The target was a bacterial archease, with the sequence: MKKFETLDISGDVGLKVWAQELGELFENAALGMFELITNTDAVSEKEEKEIAIEASDNDSLLVRWLNELIFYFDTYGFIGKRFNVNIEDKKLKAKVFGATFDPESNESRLLVKAATYHMLSLKKTDSLWEATVIFDI

The starting binder was a 119-residue nanobody, numbered here sequentially rather than by an antibody scheme: QVQLQESGGGLVQAGGSLRLSCAASGSISSILYIGWYRQAPGKEREFVAAIFPGGNTTYRDSVKGRFTISRDNAKNTVYLQMNSLKPEDTAVYYCAAVRRGSTLRPDYWGQGTQVTVSS

Here is the predicted structure of the unmutated complex.
Amino acid sequence: MKKFETLDISGDVGLKVWAQELGELFENAALGMFELITNTDAVSEKEEKEIAIEASDNDSLLVRWLNELIFYFDTYGFIGKRFNVNIEDKKLKAKVFGATFDPESNESRLLVKAATYHMLSLKKTDSLWEATVIFDI
Amino acid sequence: QVQLQESGGGLVQAGGSLRLSCAASGSISSILYIGWYRQAPGKEREFVAAIFPGGNTTYRDSVKGRFTISRDNAKNTVYLQMNSLKPEDTAVYYCAAVRRGSTLRPDYWGQGTQVTVSS
Repeated sequence: MKKFETLDISGDVGLKVWAQELGELFENAALGMFELITNTDAVSEKEEKEIAIEASDNDSLLVRWLNELIFYFDTYGFIGKRFNVNIEDKKLKAKVFGATFDPESNESRLLVKAATYHMLSLKKTDSLWEATVIFDI
Repeated sequence: QVQLQESGGGLVQAGGSLRLSCAASGSISSILYIGWYRQAPGKEREFVAAIFPGGNTTYRDSVKGRFTISRDNAKNTVYLQMNSLKPEDTAVYYCAAVRRGSTLRPDYWGQGTQVTVSS
């Protein structure tokens, strides 16, 4: 099953994301976002970050999740490669494995400023979760 | 709008040490990270080391364990401590800054400082 695809809409960059479970959707969204920044295949799993957040609904939780990861990149240069996301009652706990961005071995793509609410969609249709998220660059 | 000024280069014997400094001024809040690059005669400019705002660092493999990048936030200055220098470290060293908001490529460069390591 396809995990994500990039959206390019008239100067906006975003993702379409799919998964069978909500936590997996958040994992796929995170991986897709880091693919906008660099080739994640070249990123090692030298470092681990733990993230715990909550929000009033799943839409806000997704935006907050991605913005927390952007904060870790802006502050520490951290690129996530593998994700273990658990969501219960709009509370998220995650372990993120990755490395500090290395300009020698990691491809320089886009800088992502924020995940936004613009055209934000998160829904479950039958047995499939899907989301659309647009980034500010 | 960001100015970068390097200092500390010079001539040193193999096995010696130098400390490079990069003083940043101007629109410093627009900087994502600051790094050092180098260019030897007849070669392409190559990455050496970088430091992010929270203190995380990354290094070119060939300098790991010998070079240390650090930051003094009060002076807006980034340092490159170069130990156990080798003739292949001979190059012009450039301080560079990556600006938030477009790509991960450096937007600002200093003028460079020469480091020469004699055998």

The site combined a helical stretch of the target, F73 to Y76, with a mostly loop region from T100 to L111. The binder's CDR2 lay against target T75 to G77 and T100 to D102, while CDR3 reached target D74 and a hydrophobic patch of I37, F73, F101 and L111. CDR1 and the framework added further contacts. All structures and effects came from computed models of the complex, and none was measured.

## Variant 1: S102→M

The mutation S102→M replaced a CDR3 serine whose backbone hydrogen-bonded to that of target L111. After this change, the binder showed a predicted loss in affinity relative to the starting sequence, which remained the working design. Methionine kept the bond and added no packing, so the contacts did not explain the loss.

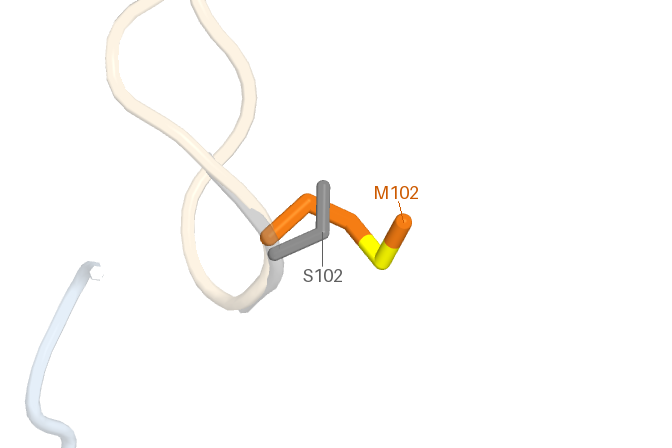
S102→M, with the old side chain gray and the new one orange; target residues, blue in close-ups, are too distant to appear here. Here and below, any dashes link polar atoms that lie close in one sampled model; the text follows the consensus of the predictions, so the two can differ.

## Variant 2: Y33→N + L104→V

Binder Y33, in CDR1, rested on target P103, and L104, in CDR3, lay among target I37, F73, F101, S108 and L111. Shrinking both, through Y33→N + L104→V, greatly weakened predicted binding, and the pair was dropped. The binder could no longer be placed reliably on the target. Lost hydrophobic surface was a plausible cause, although the two mutations could not be separated.

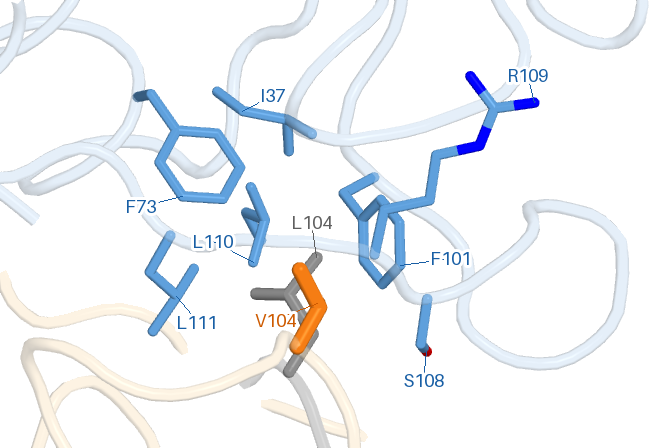
L104→V, with target I37, F73, F101 and S108 to L111.

## Variant 3: F52→W

In CDR2, F52 lay against target Y76, G77, T100 and F101. With F52→W, the binder's modelled hold on the target tightened, and this variant became the working design. Tryptophan reached target F73 in place of T100 and kept the other contacts, while binder L32 lost its packing against F73. The larger indole ring probably spanned this aromatic surface better.

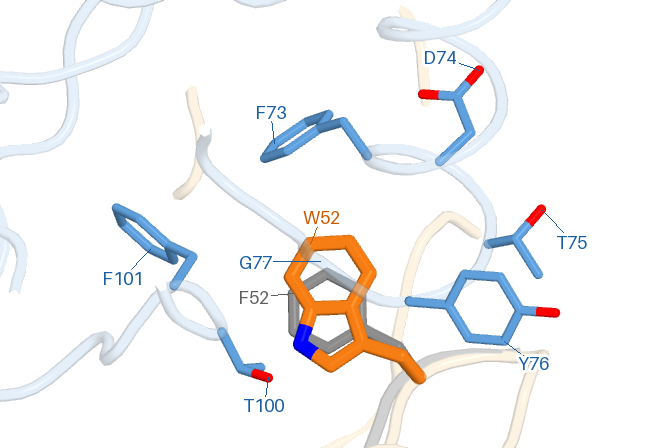
F52→W, with target F73 to G77, T100 and F101.

## Variant 4: L32→F + T103→Y + R105→Y

Binder L32, in CDR1, contacted target D74 and L111. In CDR3, T103 only grazed target R109 and L111, as R105 did target S108. Once L32→F + T103→Y + R105→Y was applied, the binder was predicted to bind more loosely, and the variant was set aside.

F32 added target F73, Y103 met target L110, and both Y105 and L104 hydrogen-bonded to target S108. These gains did not account for the result, showing that more contacts need not mean a better interface.

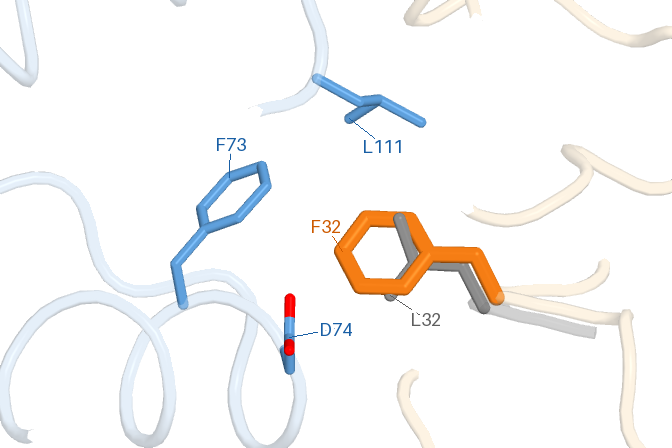
L32→F, with target F73, D74 and L111.

## Variant 5: L32→F + L104→F

Here two binder leucines changed: L32, beside target D74 and L111, and L104, against target F73, F101, S108 and L111. For L32→F + L104→F, the modelled interface bound worse, so both leucines stayed. F32 gained target F73, whereas F104 lost it and reached target I37 and L110. Binder W52 also picked up target T100. The new rings may have competed for room around F73.

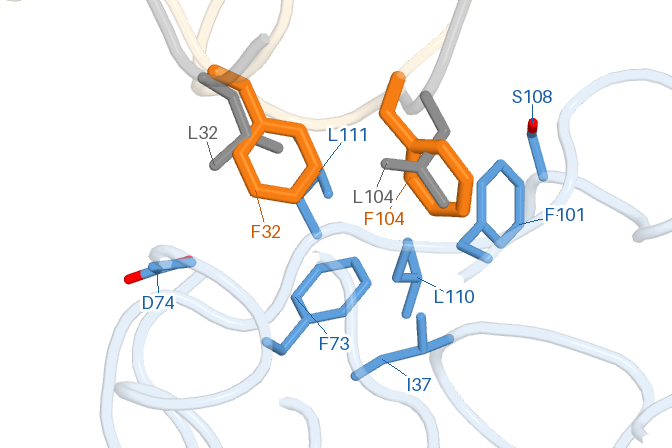
L32→F + L104→F, with target I37, F73, D74, F101, S108, L110 and L111.

## Variant 6: P53→R + T58→V + S102→A

All three positions made only glancing contact: CDR2 P53 with target D74 and T75, CDR2 T58 with target T100 to P103, and CDR3 S102 with target L111. With P53→R + T58→V + S102→A introduced, predicted affinity rose, and all three entered the working design.

R53 packed against target D74 and T75, V58 met target T100, and A102 restored the backbone bond to target L111. Binder R100 also reached target K113, and L104 exchanged packing on target S108 for a backbone hydrogen bond. Both loops seemed better seated, though no single mutation could be credited.

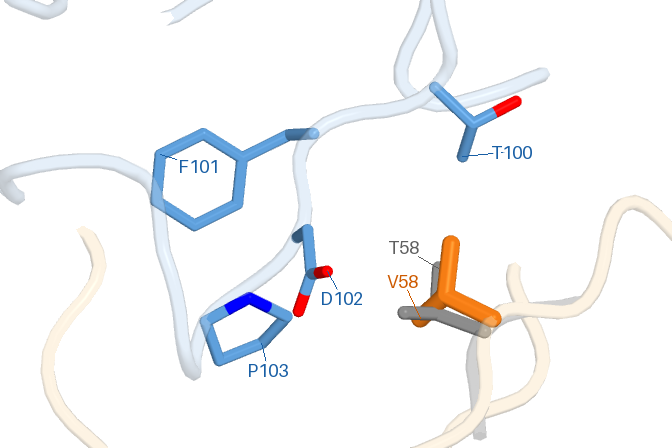
T58→V, with target T100 to P103.

## Variant 7: W52→F + A102→S

Two reversions altered W52, which covered target F73, Y76, G77 and F101, and A102, which was bonded to target L111. After W52→F + A102→S, predicted affinity was about level with that of the working design, which was retained.

F52 traded target F73 and F101 for T100, S102 lost the backbone bond, and binder R100 lost its salt bridge to target D74. The contacts did not explain the parity, which suggested that the advantage of tryptophan depended on its context.

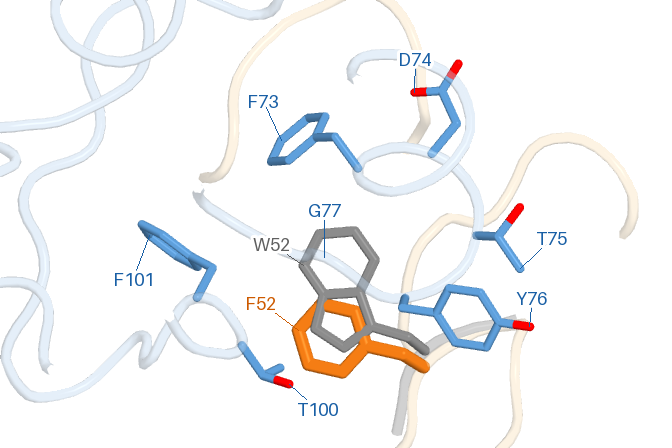
W52→F, with target F73 to G77, T100 and F101.

## Variant 8: R53→K + Y59→R + G101→N

Binder R53 lay on target D74 and T75, while Y59 in CDR2 and G101 in CDR3 merely brushed target D102 and L111, respectively. The triple mutation R53→K + Y59→R + G101→N left computed binding essentially as it was and was not kept. K53 still met target T75, R59 made no lasting contact, and N101 remained marginal. Lysine preserved the positive charge, and the other positions were probably too peripheral to matter much.

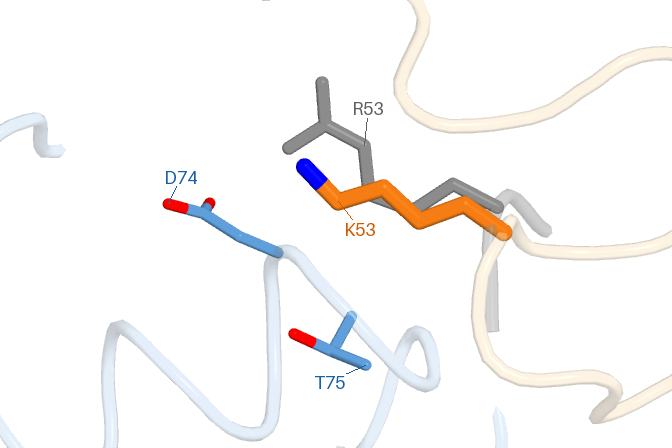
R53→K, with target D74 and T75.

## Variant 9: L104→F

Binder L104 now touched target F73, F101 and L111, with a backbone hydrogen bond to target S108. With L104→F alone, the predicted hold on the target was about unchanged, and leucine stayed. The ring added packing against target I37, S108 and L110 but gave up the hydrogen bond, changes that may have offset each other.

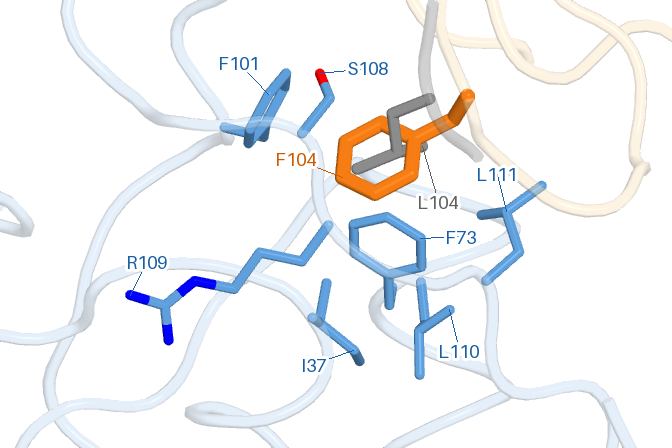
L104→F, with target I37, F73, F101 and S108 to L111.

## Variant 10: W52→E + T103→Y

Binder W52 sat on target F73, Y76, G77 and F101, whereas T103 skimmed target S108, R109 and L111. Once W52→E + T103→Y was made, the binder was expected to bind far more loosely, and the pair was rejected. No dependable binding geometry emerged. Placing a carboxylate against a largely aromatic surface was the likelier cause, although the tyrosine could have contributed.

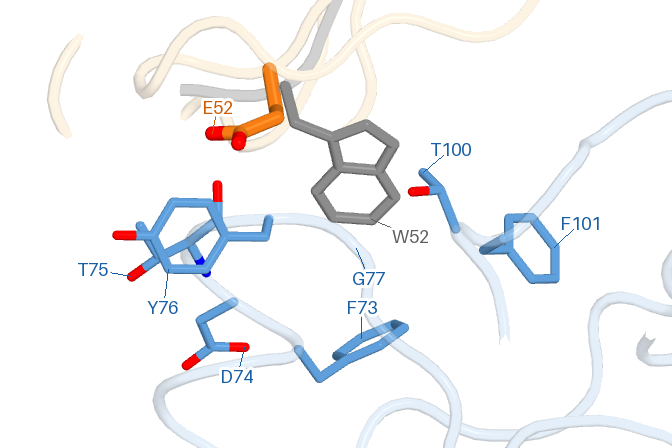
W52→E laid onto the earlier design's pose, with target F73 to G77, T100 and F101.

## Variant 11: V98→L + L104→I

In CDR3, V98 had no consistent target contact, while L104 occupied the patch of target F73, F101 and L111. For V98→L + L104→I, the interface was predicted to bind better, and both mutations were carried forward.

I104 added target I37 while keeping the backbone bond to target S108, and L98 just reached target L111. Elsewhere, binder R105 settled on target S108 and framework D61 made a backbone hydrogen bond to target E104, despite their like charges. Binder Y33 and F47 lost packing against target P103 and E104, respectively. Isoleucine's branching may have fitted the patch better, or L98 may have adjusted the loop.

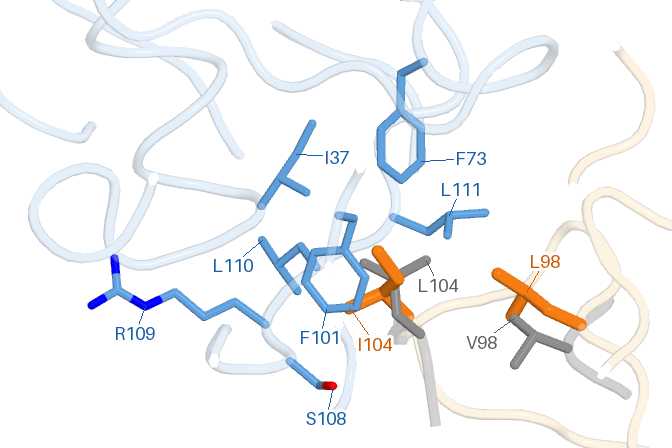
V98→L + L104→I, with target I37, F73, F101 and S108 to L111.

## Variant 12: G54→S + N56→V + R105→H

In CDR2, G54 shared a backbone hydrogen bond with target T75, and N56 lay on target Y76, bonding to its backbone and to target T100. Binder R105 rested on target S108. With G54→S + N56→V + R105→H introduced, computed affinity fell, and the working design stood.

S54 added contacts with target T75 and Y76, but V56 only packed against target T100, and H105 scarcely reached target S108. Valine's side chain cannot form asparagine's hydrogen bonds, which plausibly contributed to the decline.

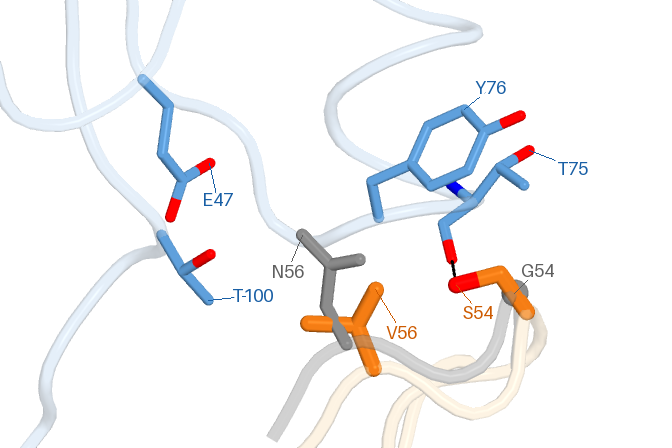
G54→S + N56→V, with target E47, T75, Y76 and T100.

## Variant 13: R53→L + I104→M

Binder R53 contacted target D74 and T75, and I104 contacted target I37, F73, F101 and L111. After R53→L + I104→M, the binder showed a predicted loss in affinity, and neither mutation was kept. L53 largely withdrew from its partners. M104 stayed on the patch, but its backbone bond moved from target S108 to R109. Either this shift or the loss of a positive charge beside target D74 could have been responsible.

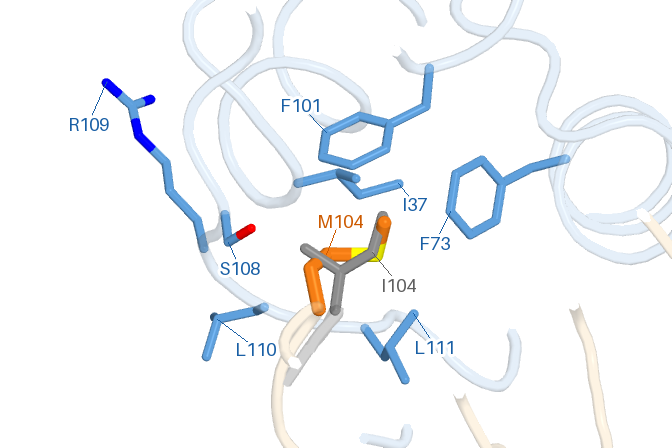
I104→M, with target I37, F73, F101 and S108 to L111.

## Variant 14: L32→W + R53→L + A102→V

Binder L32 touched target D74, R53 touched target D74 and T75, and A102 was bonded to the backbone of target L111. The hydrophobic substitutions L32→W + R53→L + A102→V sharply weakened modelled binding and were discarded. W32 and V102 kept the existing contacts, while L53 only brushed target T75. Removing arginine and adding bulk without new packing may both have cost something, but the contacts did not explain so large a drop.

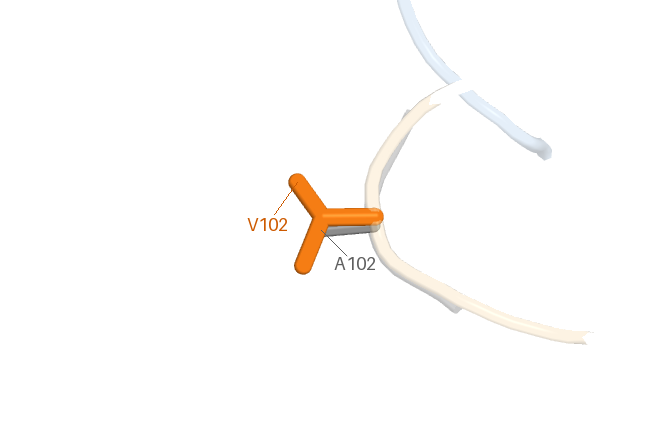
A102→V, with no target residue near enough to be drawn.

## Variant 15: W52→Y + L98→N

By now, binder W52 spanned target F73, Y76, G77, T100 and F101, and L98 lightly touched target L111. Once W52→Y + L98→N was in place, the binder was predicted to bind much more loosely, so the working design was unchanged. Y52 hydrogen-bonded to the backbone of target F101 but no longer packed against it or target F73, and N98 remained marginal. Reduced aromatic packing was a likely factor, though a polar residue at 98 might also have unsettled CDR3.

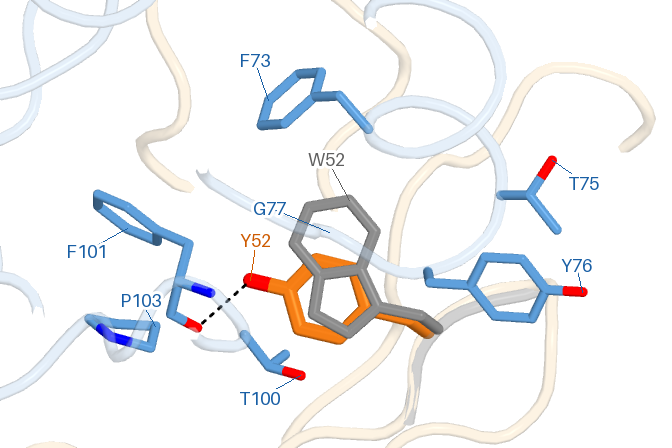
W52→Y, with target F73, T75 to G77, T100, F101 and P103.

## Variant 16: L32→F + A102→S

This pair altered binder L32, against target D74, and A102, the backbone partner of target L111. With L32→F + A102→S, the computed hold on the target loosened, and the variant was not adopted. F32 added target L111 and S102 kept the bond, but binder R53 lost its packing on target T75. Every variant with an aromatic residue at 32 had fared worse, hinting at a size limit, although none changed that position alone.

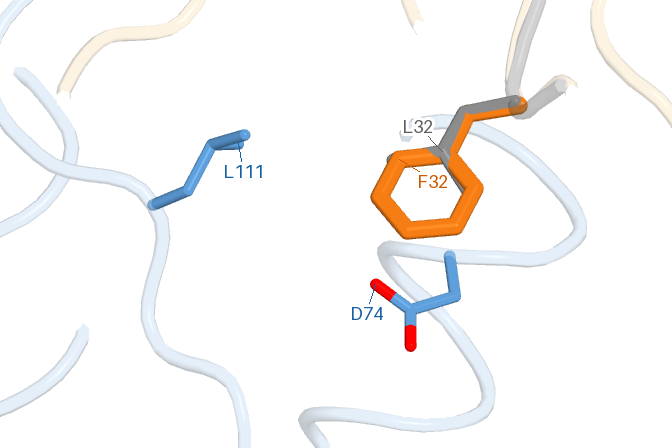
L32→F, with target D74 and L111.

## Variant 17: G54→H + I104→M

Binder G54 was bonded to the backbone of target T75, and I104 lay on the hydrophobic patch with its bond to target S108. For G54→H + I104→M, the modelled interface bound far worse, and both mutations were dropped.

H54 kept its bond and packed against target T75 and Y76, while M104 again bonded to target R109 instead. Binder R53 and R105 lost packing on target T75 and S108, respectively. The new side chains may have displaced their neighbours in both loops.

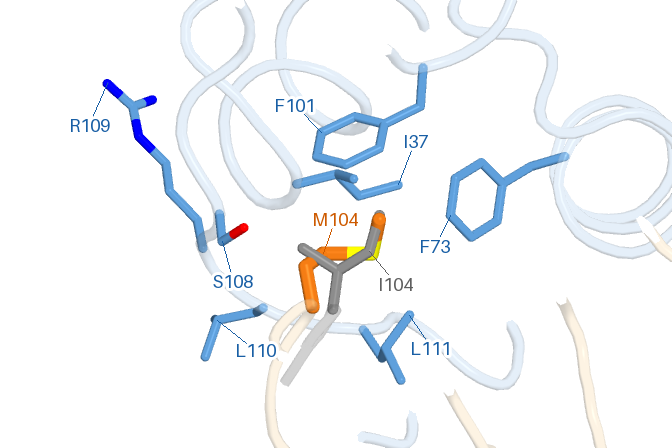
I104→M, with target I37, F73, F101 and S108 to L111.

## Variant 18: N56→L

Binder N56 packed against target Y76 and hydrogen-bonded to its backbone and to target T100. With N56→L introduced, predicted affinity fell steeply, and asparagine was retained. Leucine still touched target Y76 but formed neither bond, and binder R53 lost its packing on target T75. Because the two side chains are similar in size, the amide's hydrogen bonding was probably what mattered.

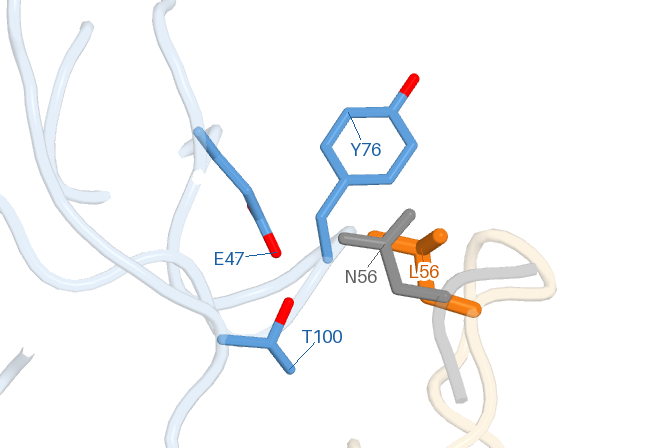
N56→L, with target E47, Y76 and T100.

## The resulting design

The best design was variant 11, which carried F52→W + P53→R + T58→V + V98→L + S102→A + L104→I. Its interface was modelled with confidence, and it was predicted to bind far better than the starting nanobody.

Its sequence was: QVQLQESGGGLVQAGGSLRLSCAASGSISSILYIGWYRQAPGKEREFVAAIWRGGNTVYRDSVKGRFTISRDNAKNTVYLQMNSLKPEDTAVYYCAALRRGATIRPDYWGQGTQVTVSS

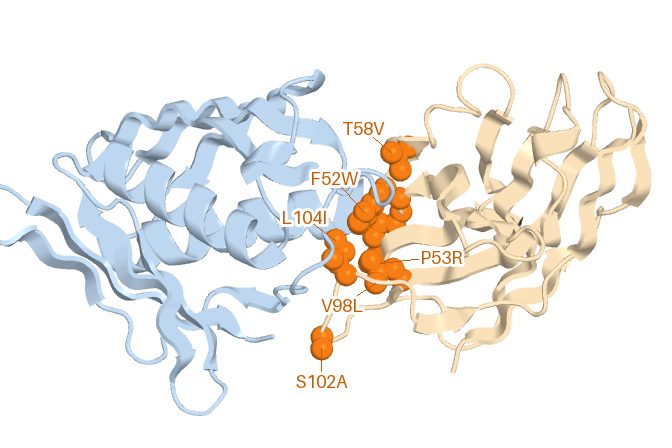
The whole final complex, with the target pale blue, the binder pale orange and side chains that differ from the start as orange spheres.

The predictions favoured a binder with two hydrophobic anchors and a polar one. Tryptophan at binder position 52 covered target F73, Y76 and F101, and isoleucine at 104 fitted target I37, F73, F101 and L111, where leucine and phenylalanine were also serviceable. Asparagine at 56 supplied hydrogen bonds to target Y76 and T100. Evidence mostly from combined mutations also favoured a positive residue at 53, glycine at 54, valine at 58, leucine at 98 and a small residue at 102. The salt bridges from binder R60 to target E104 and from binder R100 to target D74 were present in the best design but were never tested directly.

The clearest changes to avoid were a nonpolar replacement for binder N56 and a long side chain at 102. Glutamate or tyrosine at 52, aromatic residues at 32, leucine at 53, and valine or methionine at 104 also accompanied weaker predicted binding, though always alongside other mutations. Overall, the predictions favoured close hydrophobic fit with hydrogen bonds intact over added bulk.